Design review: a minibinder against an EssD-like domain

The starting design is a 64-residue minibinder that lays a long N-terminal loop and two helices against its target, a type VII secretion system EssD-like domain-containing protein from the Terrabacteria group. All structures here are modeled, and every binding effect is predicted from them, not measured.

Target sequence: MTGKGLKEYVGNAFDAAGKLKPDVKYKAGEHQYDYETDHLGRIEKFSADDLKLTARDDRLPHDPKTPGKESGDHAGHLAGDRFGGSPELDNLVSQSSNINLSQYKKIENEWAKALNTKPPKHVSVDVKVNYDGDSLRPSGFKVTYEIDGKITVRNLTN

Starting design: QNYYYSDDDFPYDPEELDDDYPDPPQGSTEEEFLDFYRKNYPGYAEKLEEFLEKYRQMEEEESQ

Predicted starting complex, target first:
């Protein structure tokens, strides 16, 4: 849909204060996955046309200071570390424990299983991050993914 | 490799938690999330609570 103007890609997602620029597209992480911000500089979309496993054999530490974080929240990756997702705020949102440790994690495990088949299955991913009003904490996630032509949609409440 | 802990010493990674257990209801708070497993899967709940304690410590230390 074209309800908003076209956004432009930027080479650096962060402004001078270290916050995400509003209304931009950017690439982040080992495999340069695609992201968009909304008018408040909140990540509203992550997508990967061709999800891949990380080439690293170590886990990167991540920035825990995600916007809108409430007590008990985690800094959750939109693209997990095992897929080469950035450990910085350009790939991280505040997630409840249920999202980070169960619902989103299980979806990521489906992707990892598909990528570890012989031969690997193709996985594409689109995550829309929802917010209520001007909150910096996501209200939910719409996760759409395709594994070898089969499309799945999951709506998660944060 | 190691930021505060070596990767060999990191106690838990969320991806290592078992997938065999059902999800709690959508929108569960952390306490409701834990209570779901304490009630229905107490052995897993013990592992999960241990993981959460260490995970909270790791994120609190990264915040300083």
């Amino acid at each position: 849909m074209t309800g908003k103007g076209l956004k432009e890609y930027v080479g650096n997602a962060f402004d001078a204060a270290g916050k995400l620029k509003p209304d931009v597209k950017y690439k982040a992480g080992e495999h340069q996955y695609d992201y968009e911000t909304d008018h408040l500089g909140r990540i509203e979309k992550f997508s990967a046309d061709d999800l891949k496993l990380t080439a690293r054999d170590d886990r990167l530490p991540h920035d825990p200071k995600t916007p809108g974080k409430e007590s008990g929240d985690h800094a959750g990756h939109l693209a997990g570390d095992r897929f080469g997702g950035s450990p910085e705020l350009d790939n991280l949102v505040s997630q409840s424990s249920n999202i980070n440790l169960s619902q989103y994690k299980k979806i990521e495990n489906e992707w990892a299983k598909a990528l570890n088949t012989k031969p690997p299955k193709h996985v594409s991913v689109d995550v829309k991050v929802n917010y209520d009003g001007d909150s910096l904490r996501p209200s939910g996630f719409k996760v759409t993914y395709e594994i070898d032509g089969k499309i799945t949609v999951r709506n998660l409440t944060n | 490799q190691n930021y505060y802990y070596s990767d060999d010493d990191f106690p838990y990674d969320p991806e290592e938690l078992d997938d065999d257990y059902p999800d709690p209801p959508q929108g569960s708070t952390e306490e409701e999330f834990l209570d779901f497993y304490r009630k229905n899967y107490p052995g897993y709940a013990e592992k999960l609570e241990e993981f959460l304690e260490k995970y909270r410590q790791m994120e609190e230390e990264e915040s300083q």

The binder's acidic loop follows basic side chains on the target: D13 pairs with target R59, E15 with target R82, D19 with target K105 and D23 with target K106. Binder P24, P25 and Q26 form hydrogen bonds around target N98, Q103 and T157. From the helices, F33, F51 and L52 gather around target L101, while Y55 rests on target H74.

Each candidate adds substitutions to the parent, the best design so far. Substituted residues always belong to the binder.

Candidate 1. D7→A/D23→L replaces two loop aspartates. D7 has no lasting contact, while D23 hydrogen-bonds to target S102 and pairs with target K106. With these substitutions, we see tighter predicted binding, and this becomes the parent. The binder shifts: A7 meets target N100, L23 lies against target Q103 and K106, and D13 releases target R59. Leucine may suit the hydrocarbon stems of those polar side chains, though either substitution could account for the gain.

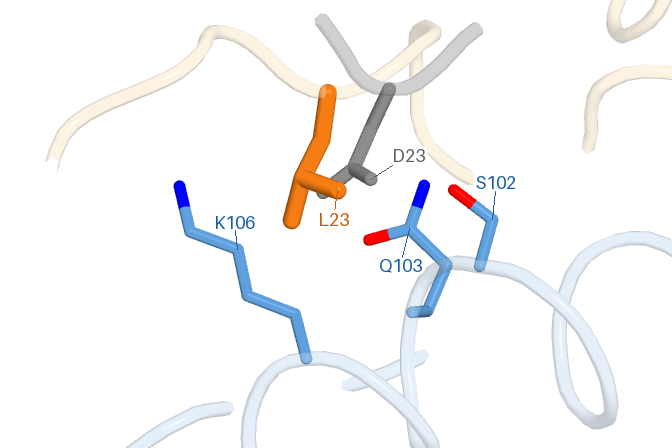
D23→L beside target S102, Q103 and K106, with the old side chain gray, the new one orange and target residues blue. These views use one predicted model apiece and draw its polar contacts as dashes; the discussion ignores those that don't recur across predictions.

Candidate 2. S28→A/F33→Y alters a loop serine that grazes target N98 and a first-helix phenylalanine resting on target S97, N98 and S102. Predicted affinity turns out lower, so the parent stays. Y33 adds a hydrogen bond to target S97 but leaves target S102, and A28 remains peripheral. These contacts do not clearly explain the loss.

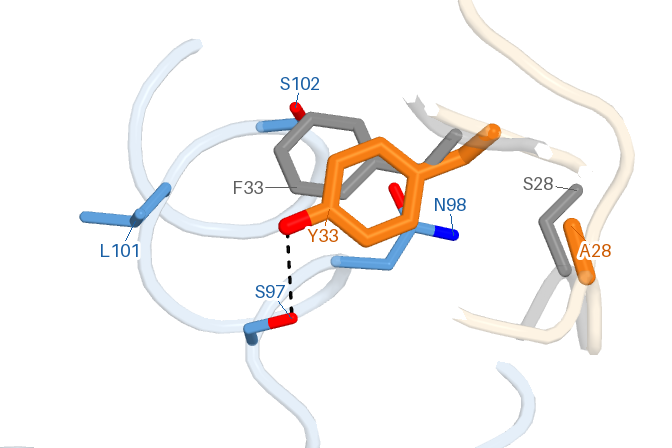
S28→A/F33→Y with target S97, N98, L101 and S102.

Candidate 3. F10→L/P22→E/F33→Y combines the same tyrosine with two loop substitutions. F10 has a backbone hydrogen bond to target K105, and P22 has no regular partner. The combination leaves a stronger binder in the model and is carried forward. L10 packs against target K105, E22 stays free, and Y33 again bonds to target S97. Since tyrosine appears in both a loss and a gain, the accompanying substitutions probably decide the difference.

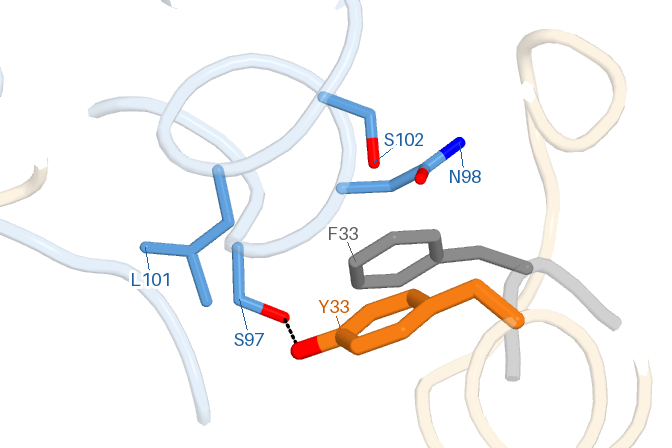
F33→Y with target S97, N98, L101 and S102.

Candidate 4. P11→E/G27→N changes a loop proline with no settled contact and a glycine that brushes target N98. What the pair does is boost predicted binding, making this the parent. Neither new side chain gains a partner, but binder N2 and Y3 engage target H62, and L10 reaches target L101. Replacing proline and glycine changes backbone preferences, so the benefit may come through loop shape.

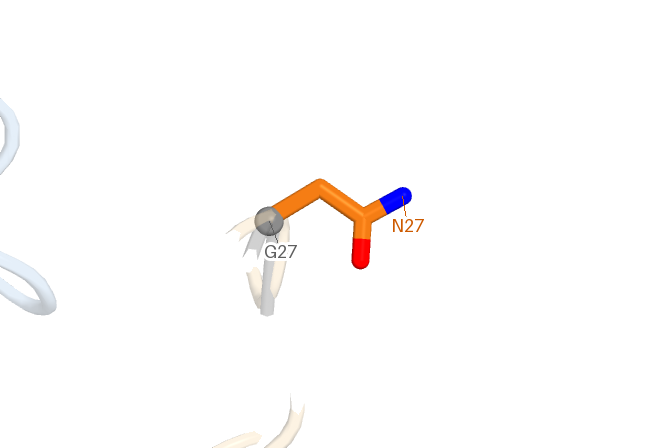
G27→N, with no target residue near enough to draw.

Candidate 5. A7→D/Y33→F restores two starting residues. A7 bonds through its backbone to target K105, and Y33 hydrogen-bonds to target S97. In terms of predicted binding, this is a large step backward from the parent. D7 makes no stable contact, and F33 keeps its packing without the hydrogen bond. Both losses may matter, and another carboxylate beside binder D8 and D9 could unsettle the loop.

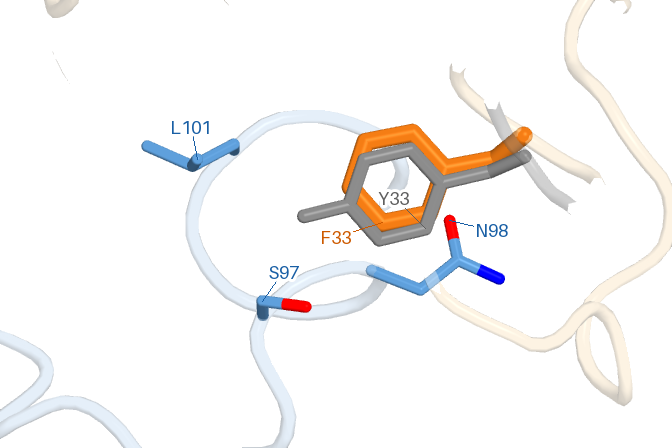
Y33→F with target S97, N98 and L101.

Candidate 6. Y5→H/L10→T replaces a loop tyrosine that skims target H62 and the leucine lying on target L101 and K105. The variant is predicted to be about as able to bind as the parent, which is retained. H5 meets target P61, T10 disengages, and the binder's N-terminus rearranges. Either the leucine's contacts are dispensable or the new ones compensate.

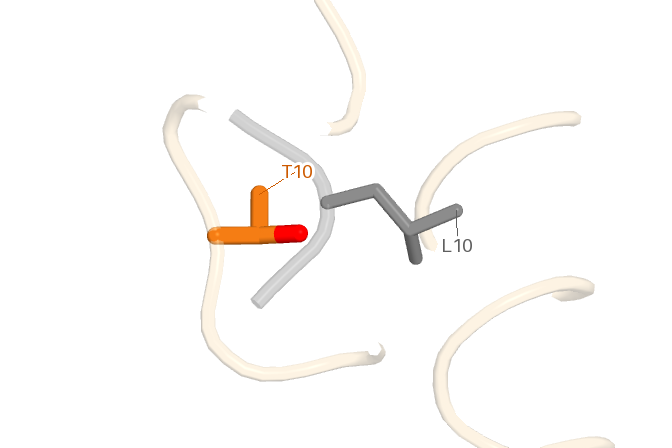
L10→T, with the old binder laid onto the new pose and no target residue near enough to draw.

Candidate 7. Y12→R/L52→I involves two marginal contacts: loop residue Y12 with target N109, and second-helix L52 with target H74 and L101. If we introduce both, the model shows looser binding. R12 and I52 remain marginal, and binder E62 loses its salt bridge to target K65. Arginine may be unwelcome near the target's lysines, or β-branched isoleucine may suit the helix less well.

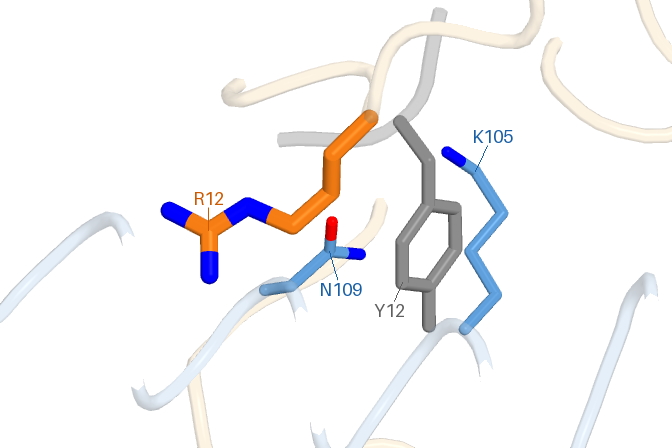
Y12→R with target K105 and N109.

Candidate 8. D9→N/F51→T/Y55→W changes the loop aspartate paired with target R59 and the second-helix rings resting on target L101 and H74. Computed affinity comes out lower. N9 loses the salt bridge and T51 no longer reaches the target, while W55 still covers target H74. Lost charge pairing and reduced hydrophobic cover are both plausible causes.

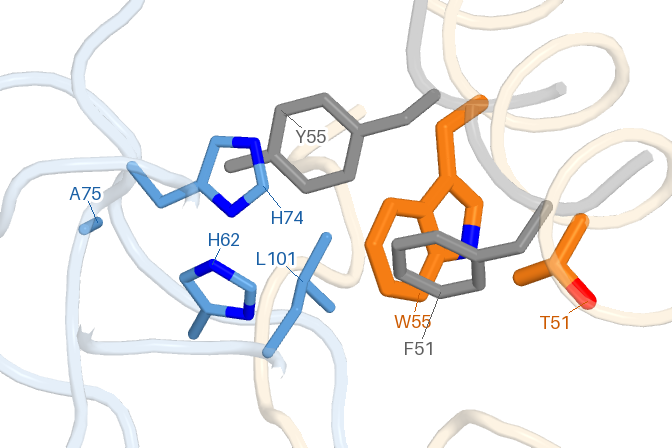
F51→T/Y55→W with target H62, H74, A75 and L101.

Candidate 9. L10→R/Y55→E puts charges where L10 touches target L101 and K105 and where Y55 touches target H74. This leaves a weaker predicted binder. In a shifted pose, R10 pairs with target E108 and hydrogen-bonds to target Q95, N100 and the H77 backbone, while E55 loses contact. The new polar bonds may not repay the cost of shedding water and giving up the aromatic packing.

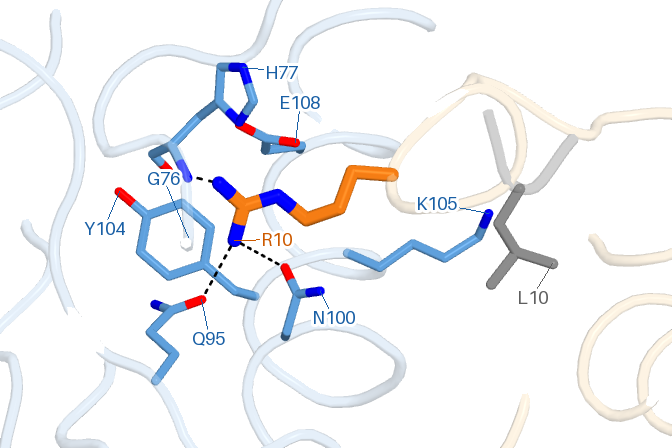
L10→R, with the old binder laid onto the new pose, among target residues including H77, Q95, N100 and E108.

Candidate 10. L10→V/E15→K/Y37→Q shortens the leucine on target L101 and K105, reverses a loop charge that has no steady partner, and replaces the first-helix tyrosine bonded to target S102. The predicted effect is to reduce binding sharply. No reliable pose emerges, so contacts cannot explain it. Losing the tyrosine or adding positive charge against a basic surface could each contribute.

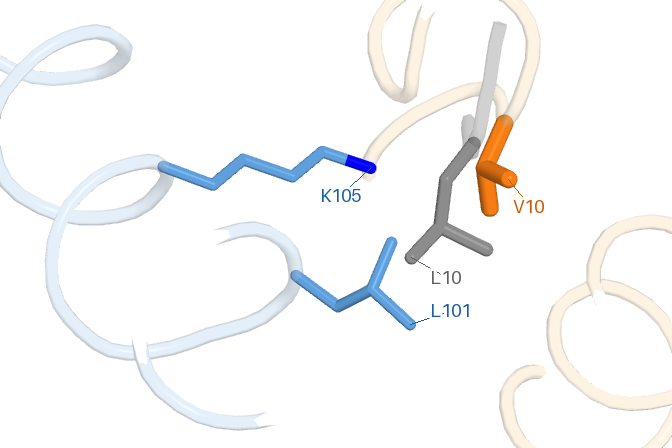
L10→V with target L101 and K105.

Candidate 11. L23→E/Q26→D makes two loop positions acidic. L23 lies on target S102, Q103 and K106, while Q26 bonds to target N98 and the backbone of target N155 and T157. For modeled binding, this is a major step back from the parent, and the binder's placement becomes uncertain. Aspartate is shorter than glutamine and lacks its side-chain hydrogen-bond donor, while glutamate puts charge into a packed site. Either could disrupt this stretch.

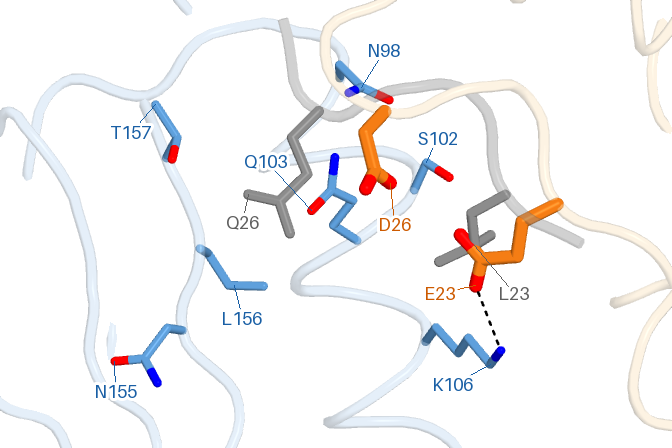
L23→E/Q26→D with target N98, S102, Q103, K106 and N155 to T157.

Candidate 12. L10→Y/Y12→E/E62→Y changes the leucine on target L101 and K105, the tyrosine grazing target N109, and the second-helix glutamate paired with target K65. The variant is expected to be less able to bind. Y10 retains only target L101, E12 has no partner, and Y62 merely brushes target K65. A bulky ring at position 10 may displace the loop, but its effect is not isolated.

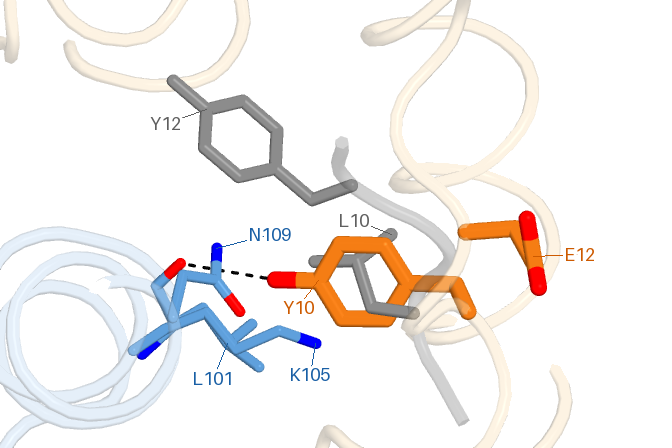
L10→Y/Y12→E with target L101, K105 and N109.

Candidate 13. D19→M/E59→K replaces two lightly engaged acids, D19 in the loop near target K106 and K113, and E59 in the second helix near target D73. With both in place, we see looser modeled binding. M19 packs against target E110 and K113, and K59 only skims target G72. The added packing may be outweighed by weaker long-range attraction to the target's basic residues.

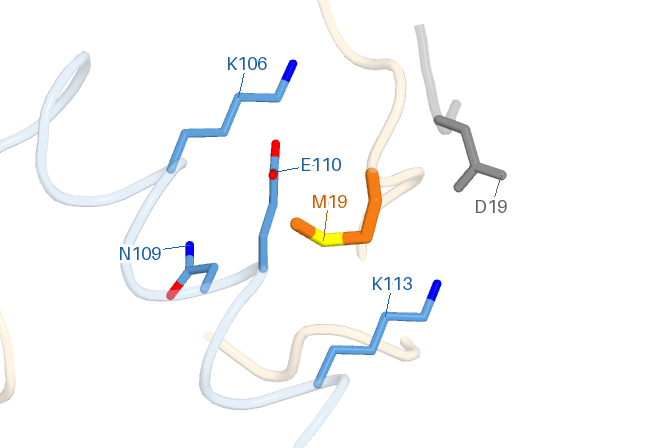
D19→M with target K106, N109, E110 and K113.

Candidate 14. L10→P/P25→L adds one loop proline and removes another. L10 has a backbone hydrogen bond to target K105, and P25 has one to target N98. Predicted affinity turns out far lower. P10 keeps target L101 but loses target K105, L25 preserves its bond, and the binder's N-terminus rearranges. Altered backbone geometry at either site is a likely cause.

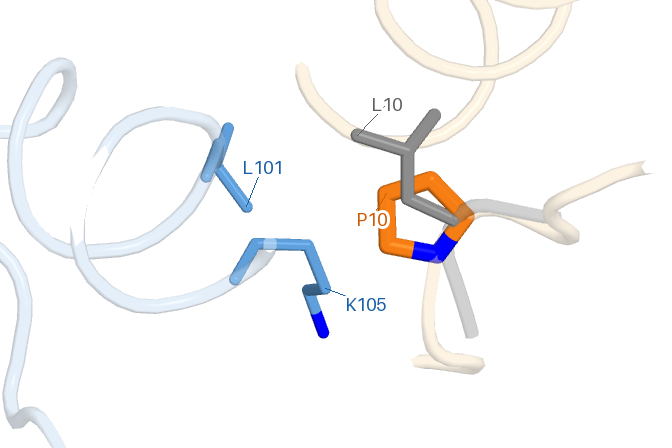
L10→P with target L101 and K105.

Candidate 15. D9→E/F51→N lengthens the acid paired with target R59 and replaces the ring on target L101 with a small amide. The result is a weaker binder by prediction. E9 still touches target R59 but loses the salt bridge and approaches the like charge of target D81, while N51 disengages. As in candidate 8, both positions change together, so acid placement and hydrophobic cover remain competing explanations.

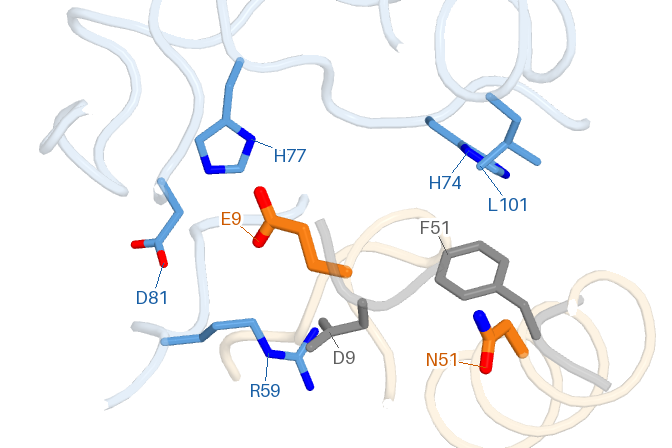
D9→E/F51→N with target R59, H74, H77, D81 and L101.

Candidate 16. D8→W/P24→L alters two loop residues. D8 forms salt bridges with target R59 and R82, although it lies near target D81 and E108. P24 rests on target S102 and bonds through its backbone to target Q103. What this does is greatly reduce computed binding, leaving no dependable pose. Tryptophan probably fits the charged site poorly, and losing proline may loosen the loop.

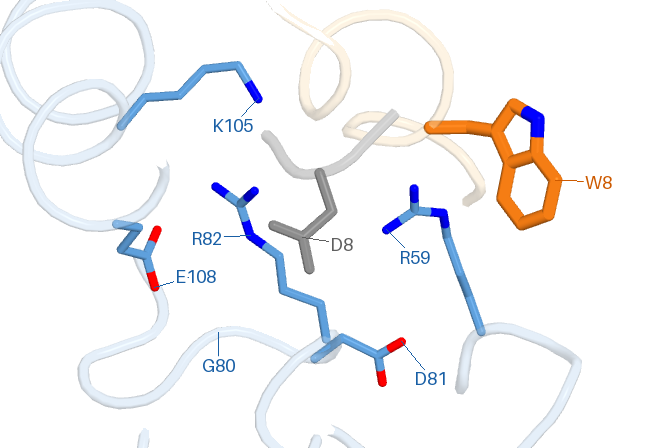
D8→W, laid onto the earlier design's pose, with target R59, G80, D81, R82, K105 and E108.

Candidate 17. Y33→F/F51→Y removes a hydroxyl from the ring bonded to target S97 and adds one to the ring on target L101. In predicted binding, it is a step down from the parent. Both rings keep their packing, but the bond to target S97 disappears and the N-terminal contacts change. This agrees with candidate 5 in suggesting a useful Y33 hydroxyl, though Y51 may carry its own cost.

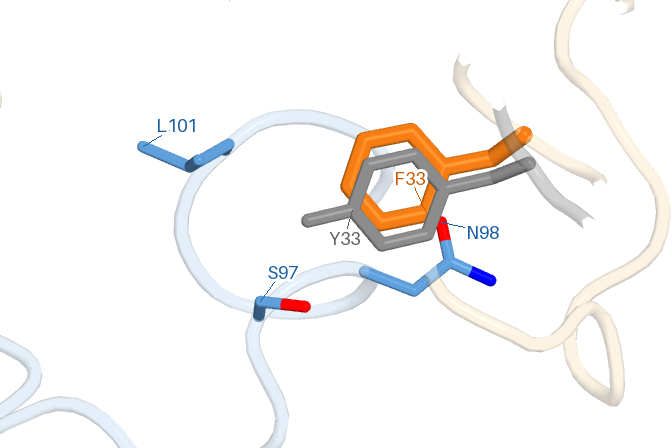
Y33→F with target S97, N98 and L101.

Candidate 18. L10→V/E62→D shortens both the leucine on target L101 and K105 and the acid paired with target K65. The variant is predicted to be better able to bind and becomes the parent. V10 keeps only the backbone bond to target K105, and D62 loses the salt bridge. Elsewhere, binder A7, Y33 and Y44 gain packing on target N100, L101 and K105, respectively, so a smaller residue may let others settle closer. The result also suggests that valine alone does not explain candidate 10.

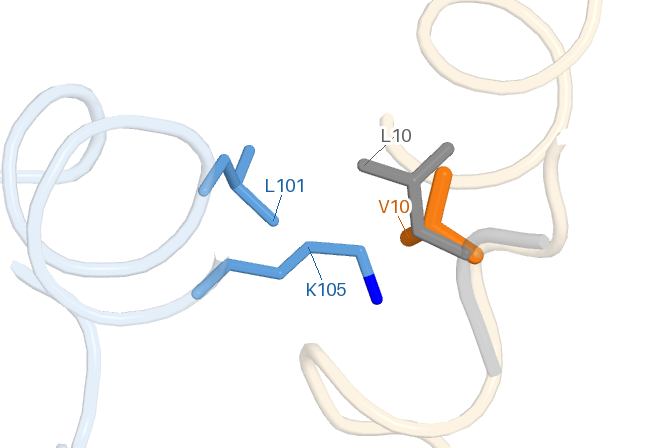
L10→V with target L101 and K105.

Candidate 18 is the best design overall, with predicted binding far better than the start. It carries D7→A/F10→V/P11→E/P22→E/D23→L/G27→N/F33→Y/E62→D.

Final design: QNYYYSADDVEYDPEELDDDYELPPQNSTEEEYLDFYRKNYPGYAEKLEEFLEKYRQMEEEDSQ

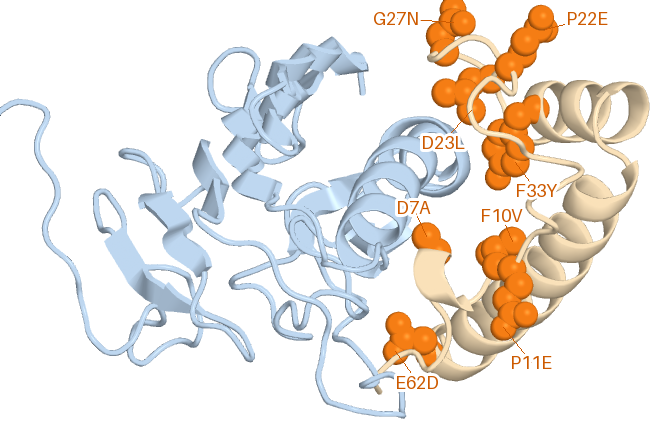
The final complex, with the target pale blue, the binder pale orange and side chains that differ from the start shown as orange spheres.

No substitution is tested alone, so preferences at single positions are inferences. The predictions favor an acidic loop, with D8 facing target R82 and D9 facing target R59, next to an N-terminus lying along target P61 and H62. They favor alanine at binder position 7 and a modest aliphatic residue at 10, both offering backbone hydrogen bonds to target K105. Further along, hydrophobic L23, prolines at 24 and 25, and the amide of Q26 carry the interface across target N98, S102, Q103, K106 and N155 to T157.

On the helices, the predictions favor aromatic residues: tyrosines at 33 and 37 to hydrogen-bond with target S97 and S102, phenylalanine at 51 against target L101, and a ring at 55 against target H74. They argue against added positive charge, acids at 23 and 26, bulk at 8, small polar residues at 51, and trading the proline at 25 for one at 10. Extra contacts at one side chain do not reliably improve predicted binding, and the favored side chains appear to be those that let the loop and helices sit against the target together.